# A Minibinder Against an Enterococcus Spx/MgsR Family Protein

The surface this binder covers is built from helices and loops, with exposed leucines and a histidine bordered by lysines. It belongs to an Spx/MgsR family RNA polymerase-binding regulatory protein from Enterococcus.

Target sequence: MIFLYTMPGCNSCRFARKWLYDHQIDYKERSLNAQPLTKKEFFMMLHLTKNGLNEVLSTHSFSYKKIKDQLDSLTLEELYREIQKDPSLLKRPIITDHHKKFLTGFSEDKIRLFLPRTARKQALNDILLIDHLTQFDACEVSLPTYAMFK

Starting 93-residue binder: GLEELMEDAQSMYVYLSGRRLDLELKGELNDEAFDVEAMSEEFLREDFGEDLSEDQIEELGRLMADFNNATTVSSFQRAHRKADKYIRRLMAQ

Folding the sequences together gives this model.
Amino acid sequence: MIFLYTMPGCNSCRFARKWLYDHQIDYKERSLNAQPLTKKEFFMMLHLTKNGLNEVLSTHSFSYKKIKDQLDSLTLEELYREIQKDPSLLKRPIITDHHKKFLTGFSEDKIRLFLPRTARKQALNDILLIDHLTQFDACEVSLPTYAMFK
Amino acid sequence: GLEELMEDAQSMYVYLSGRRLDLELKGELNDEAFDVEAMSEEFLREDFGEDLSEDQIEELGRLMADFNNATTVSSFQRAHRKADKYIRRLMAQ
Repeated sequence: MIFLYTMPGCNSCRFARKWLYDHQIDYKERSLNAQPLTKKEFFMMLHLTKNGLNEVLSTHSFSYKKIKDQLDSLTLEELYREIQKDPSLLKRPIITDHHKKFLTGFSEDKIRLFLPRTARKQALNDILLIDHLTQFDACEVSLPTYAMFK
Repeated sequence: GLEELMEDAQSMYVYLSGRRLDLELKGELNDEAFDVEAMSEEFLREDFGEDLSEDQIEELGRLMADFNNATTVSSFQRAHRKADKYIRRLMAQ
């Protein structure tokens, strides 16, 4: 099951929602404003990161800048409680299966992680074919298959 | 392969983290009931024993335990960097 964690007024959240819908990927959406992360969910997400806390925290936000000088002296539970007080500390959206796959923010390249392995292999082949076709004269460009999924 | 090892190790981390936190919230956490290093080594031997040496299994087990048991921001970041560096080194061989 894919979980999509969002906040109001988040453009990247809308783009991720549309992408998941266009690719017919079932997901359960949760607004962090209405239902904050549980402690269990926070620690499970930390252990799914490939780049550590920088992948989870919104390092350009005002909320982050307020705590960045104290960050290394916090316990992880203290950090979790700061996030409960101010969910703006988190990057948005958060997309995960709580198992192997974890992504923060929207990137059309990176979100392909949530495609089935067969579909990811096929999508790569389609991209390579399109790149080959676009190396010919412009009049030879066919409609991209991917336009139908956006 | 080693990409599958990285994904399966992260799955194991998520499972163990969930179990540890459930026990902690219930006040039932104790080291005798929850040995992350031993569980990690058993998992690695079962699924990757043909791809990894015993020394590599022991080191990955320690790294997984350090990562799972970290309680501070600084110790978590350090454990994450060490595990990531070691796994990348294995994938490069």

All structures and binding outcomes here are computed predictions, not laboratory measurements. Each mutant is compared with the parent sequence, meaning the best design so far.

## Helix 1 and the leucine pocket

Ser17→Gln replaces a helix 1 serine that hydrogen-bonds to target His47. Once it is introduced, the binder is predicted to be neither tighter nor weaker, so serine stays. The pose shifts and Gln17 finds no stable partner, suggesting that the hydrogen bond is dispensable.

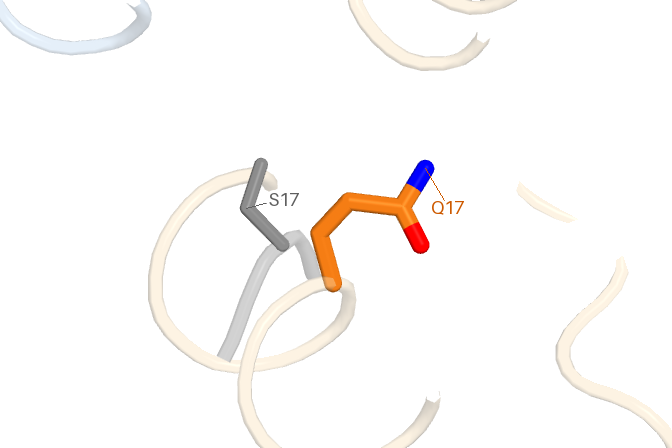
Ser17→Gln, with the old side chain gray and the new one orange; target residues, blue elsewhere, are too distant to draw. In every panel, a dashed line is a polar contact in that particular model; only those that persist from model to model count as bonds in the text.

Leu21→Lys puts a charge where the binder's leucine rests against target Lys39, Lys40 and Phe43. Set against the parent sequence, this mutant is predicted to bind more weakly. It cannot be placed reliably on the target, perhaps because the lysines repel one another.

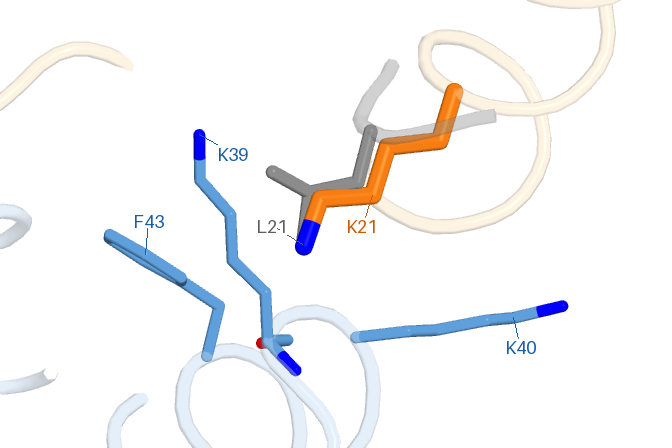
Leu21→Lys, laid onto the parent pose beside target Lys39, Lys40 and Phe43.

Val73→Ile enlarges a helix 4 residue nestled among target Leu53, Leu71, Leu74 and Leu79, its backbone hydrogen-bonded to that of Leu74. The expectation is that this weakens binding. No dependable pose emerges, and the pocket may lack room for the extra carbon.

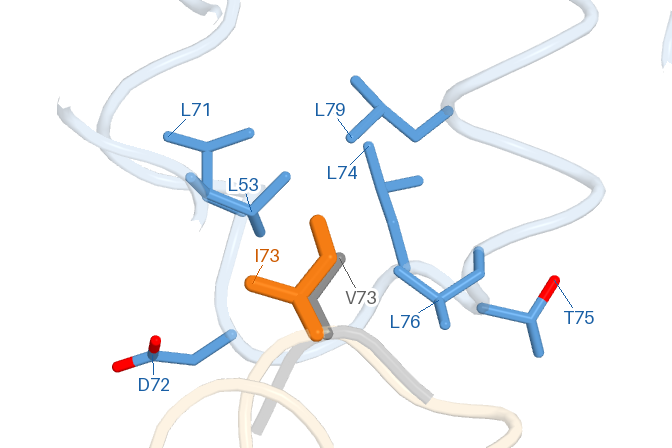
Val73→Ile among target Leu53, Leu71, Leu74 and Leu79.

## Along helix 1 toward target His47

Leu25→Gln makes a helix 1 position polar where leucine has no lasting target contact. On assessment, the mutant is predicted to outperform the parent sequence, and it is carried forward. Gln25 has no partner either, and some contacts elsewhere disappear, including binder Ser17's hydrogen bond, so the contacts do not explain the gain.

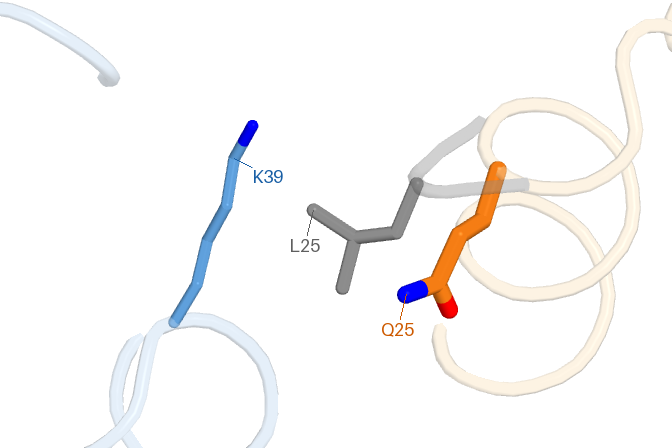
Leu25→Gln near target Lys39.

Ser17→Tyr adds a ring where the binder's serine now only grazes target Phe43 and His47. The substitution likely makes a looser binder, according to the prediction. Tyr17 lies against both residues, but binder Gln10 loses its hold on target Leu48, suggesting that the bulk disturbs the seating of helix 1.

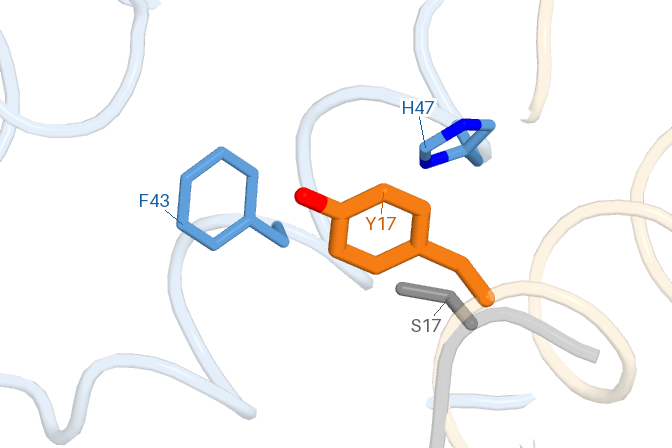
Ser17→Tyr beside target Phe43 and His47.

Tyr13→Met exchanges a helix 1 ring lying against target His47 for a flexible, nonpolar chain. Once it is introduced, predicted binding becomes far tighter, and the mutant becomes the parent sequence. Met13 keeps the histidine contact, while binder Glu7 reaches target Lys100 and binder Asp47 reaches target Tyr146. The slimmer side chain may let the surfaces settle together better.

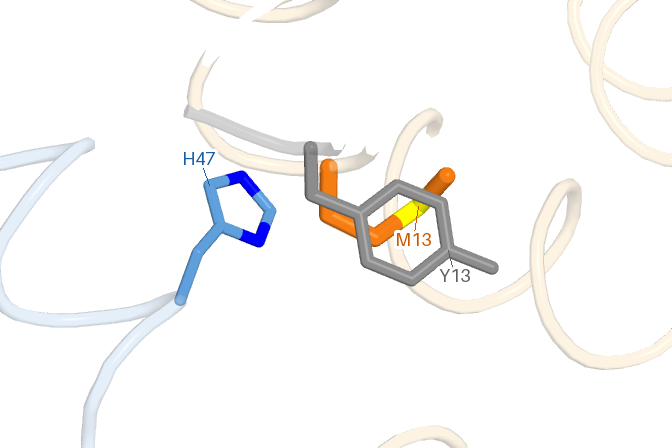
Tyr13→Met beside target His47.

Ser17→Arg places a long, positive side chain at the binder position that brushes target Phe43 and His47. Compared with the parent sequence, the mutant is modelled as weaker. Arg17 presses on both residues, as tyrosine does and the tolerated glutamine does not, so bulk against this patch seems unfavorable.

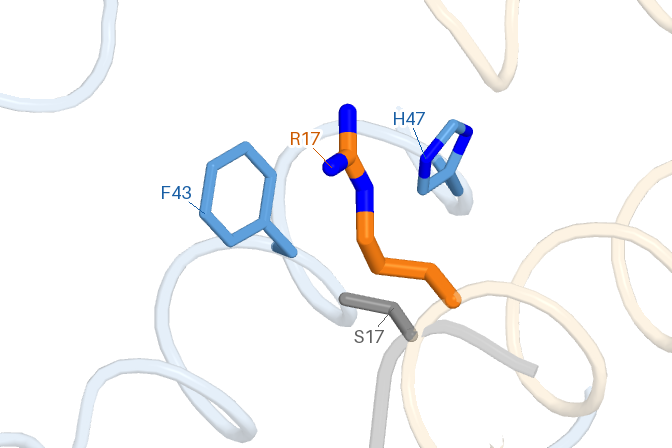
Ser17→Arg beside target Phe43 and His47.

## The contacts of helices 4 and 2

Asp84→Met removes a helix 4 charge at the edge of target Lys50's reach. It is expected to strengthen binding, and it is kept. Met84 only skims target Thr49 and Lys50, but binder Met6 and His80 now meet that lysine. A nonpolar neighbor may suit the lysine's hydrocarbon stem.

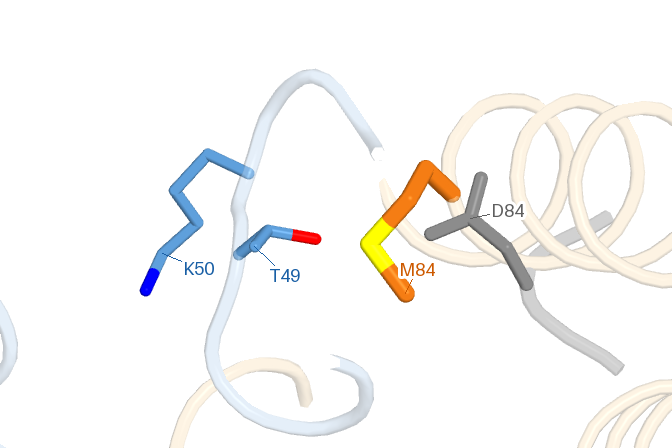
Asp84→Met near target Thr49 and Lys50.

Asp47→Glu lengthens a helix 2 acid that has no persistent target contact in the current parent sequence. In the computed assessment the two perform alike, and aspartate stays. The pose shifts, but Glu47 also remains unengaged, which may be why its length matters little.

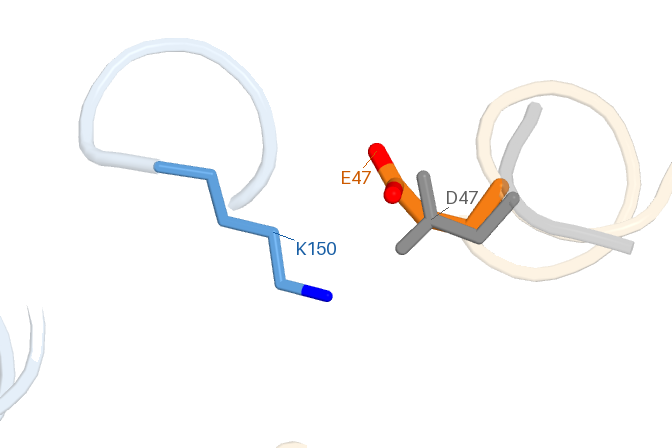
Asp47→Glu near target Lys150.

Val73→Pro alters the binder residue that fills the leucine pocket and hydrogen-bonds to the backbone of target Leu74. A looser binder is the predicted result. In a shifted pose, Pro73 touches target Leu53, Thr75 and Leu76, leaving much of the pocket. Proline has no backbone NH, which probably explains the lost hydrogen bond.

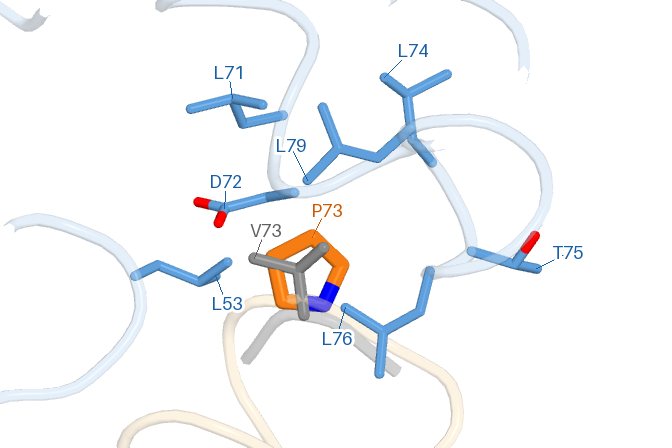
Val73→Pro with target Leu53, Leu71, Leu74, Thr75, Leu76 and Leu79.

## Around target Lys100 and His47

Glu4→Met replaces an acid early in helix 1 that forms a salt bridge with target Lys121. Once it is introduced, modelled binding is neither tighter nor weaker, and glutamate stays. Met4 merely brushes target Lys100, but binder Asp8 gains a salt bridge to that lysine, possibly offsetting the loss.

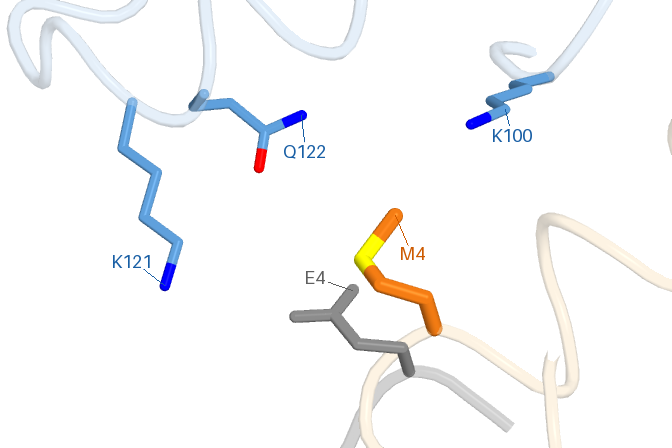
Glu4→Met near target Lys100, Lys121 and Gln122.

Gln10→Trp changes a helix 1 residue that hydrogen-bonds to target Lys50 and the backbone of His47 and Thr49, and lies against Leu48. Next to the parent sequence, the mutant is predicted to bind far more weakly. Trp10 contacts target His47, Leu48 and Lys50, but of those hydrogen bonds keeps only the one to Thr49. Added packing apparently cannot replace an amide that both donates and accepts.

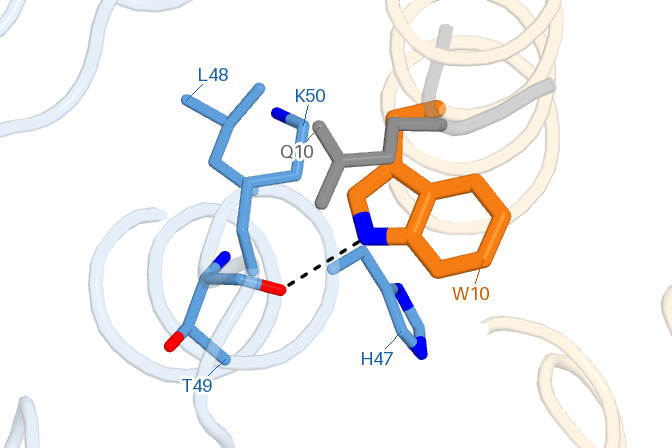
Gln10→Trp against target His47, Leu48, Thr49 and Lys50.

Phe67→Ser removes a helix 3 ring that leans on target His47. The prediction is that this strengthens binding, and it joins the parent sequence. Ser67 scarcely reaches the histidine, but the pose shifts: binder His80 now meets it, and binder Arg81 hydrogen-bonds to the backbone of target Asn51. Although other helix 4 contacts are lost, the freed space may allow a better overall fit.

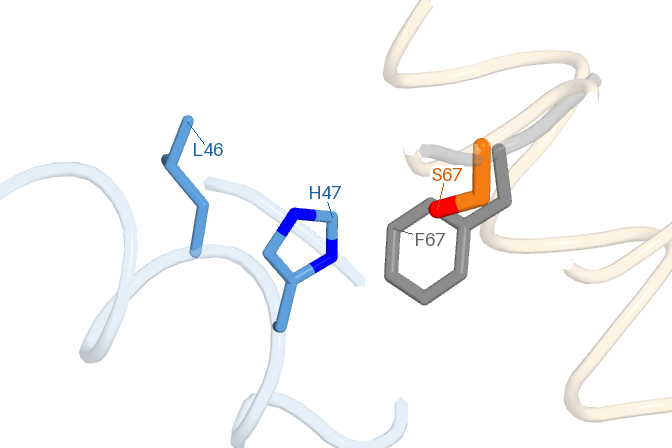
Phe67→Ser beside target Leu46 and His47.

## The rim of the interface

Ser74→Lys introduces a positive charge on helix 4, where serine touches target Asp72. When assessed, the mutant is predicted to perform like the parent sequence and is set aside. Lys74 keeps the contact without forming a salt bridge, so the opposite charges seem to add little.

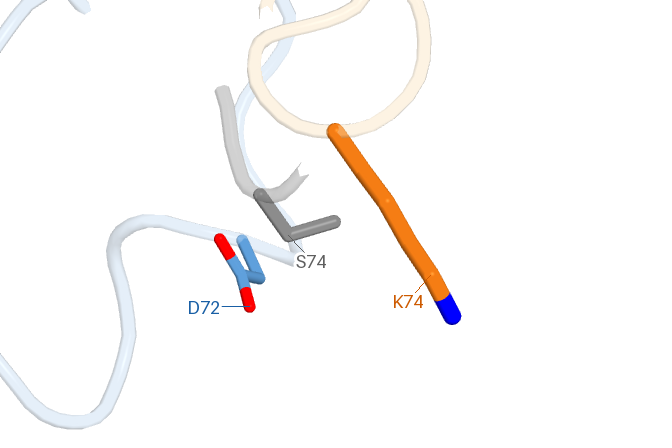
Ser74→Lys beside target Asp72.

Leu21→Met offers a more flexible chain where the binder's leucine meets target Lys39 and Lys40. Predicted binding is neither tighter nor looser, so leucine stays. Met21 keeps both contacts and adds target Phe43. Together with the lysine mutant, this suggests that nonpolar character matters more here than exact shape.

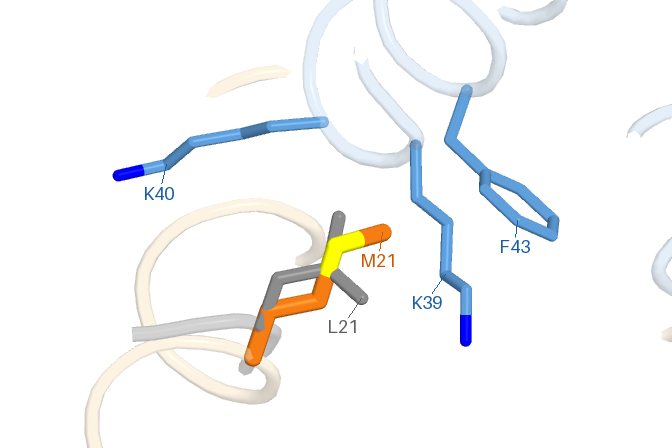
Leu21→Met against target Lys39, Lys40 and Phe43.

Arg19→Ile replaces a helix 1 arginine in glancing contact with target Asp137. With isoleucine in place, computed binding is about the same, and arginine is retained. Ile19 settles against target Pro144, a contact perhaps too peripheral to matter.

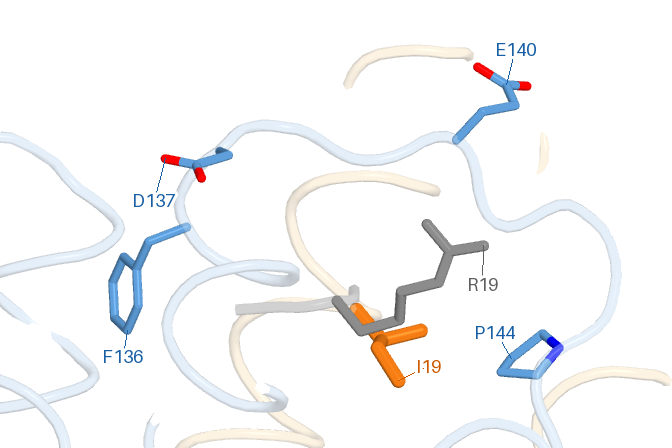
Arg19→Ile near target Phe136, Asp137, Glu140 and Pro144.

Asp47→Tyr changes the helix 2 acid, which now touches target Tyr146 and forms a salt bridge with Lys150. It is expected to leave binding unchanged and is not kept. Tyr47 lies against target Leu143 and Tyr146, plausibly trading the salt bridge for packing of similar worth.

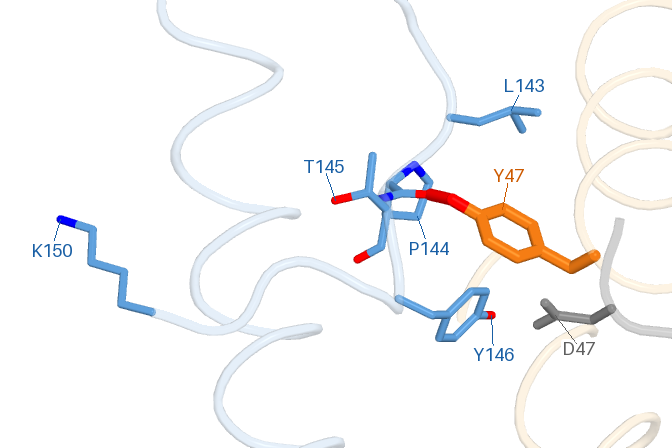
Asp47→Tyr with target Leu143, Tyr146 and Lys150.

Phe43→Met replaces a ring on the binder's helix 2 that contacts target Tyr146. The computed assessment puts the mutant level with the parent sequence, which stands. Met43 makes no sustained target contact, suggesting that the ring contributes little.

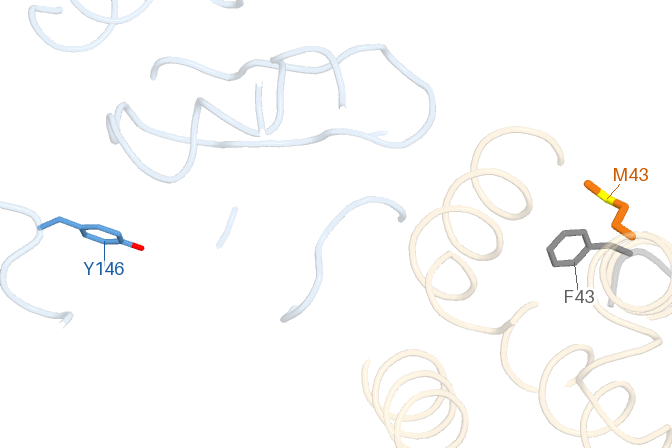
Binder Phe43→Met near target Tyr146.

## The whole interface

The best design carries Tyr13→Met, Leu25→Gln, Phe67→Ser and Asp84→Met. It is predicted to bind far better than the starting design, and its interface is modelled with confidence.

Final sequence: GLEELMEDAQSMMVYLSGRRLDLEQKGELNDEAFDVEAMSEEFLREDFGEDLSEDQIEELGRLMADSNNATTVSSFQRAHRKAMKYIRRLMAQ

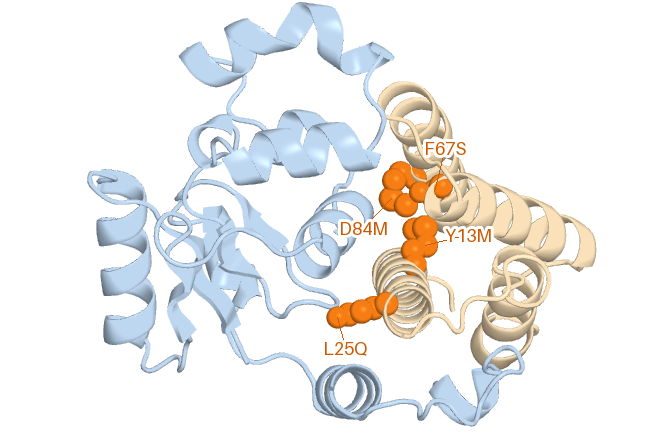
The final complex, with the target pale blue, the binder pale orange and the substituted side chains as orange spheres.

The predictions favor two anchors on the binder. Glutamine at position 10 supplies hydrogen bonds along target His47 to Lys50, and valine at position 73 fits the leucine pocket while bonding to the backbone of target Leu74. Binder Val14 and Phe76 add nonpolar packing, and binder Asp8 and Asp22 pair with target Lys100 and Lys40, although no mutant tests these four positions.

Around target His47, the predictions favor modest bulk: methionine at binder position 13 and serine at 67, with serine or glutamine at 17. They also favor leucine or methionine at 21, methionine at 84 and, for unclear reasons, glutamine at 25. The choices to avoid are tryptophan at 10, tyrosine or arginine at 17, lysine at 21, and isoleucine or proline at 73.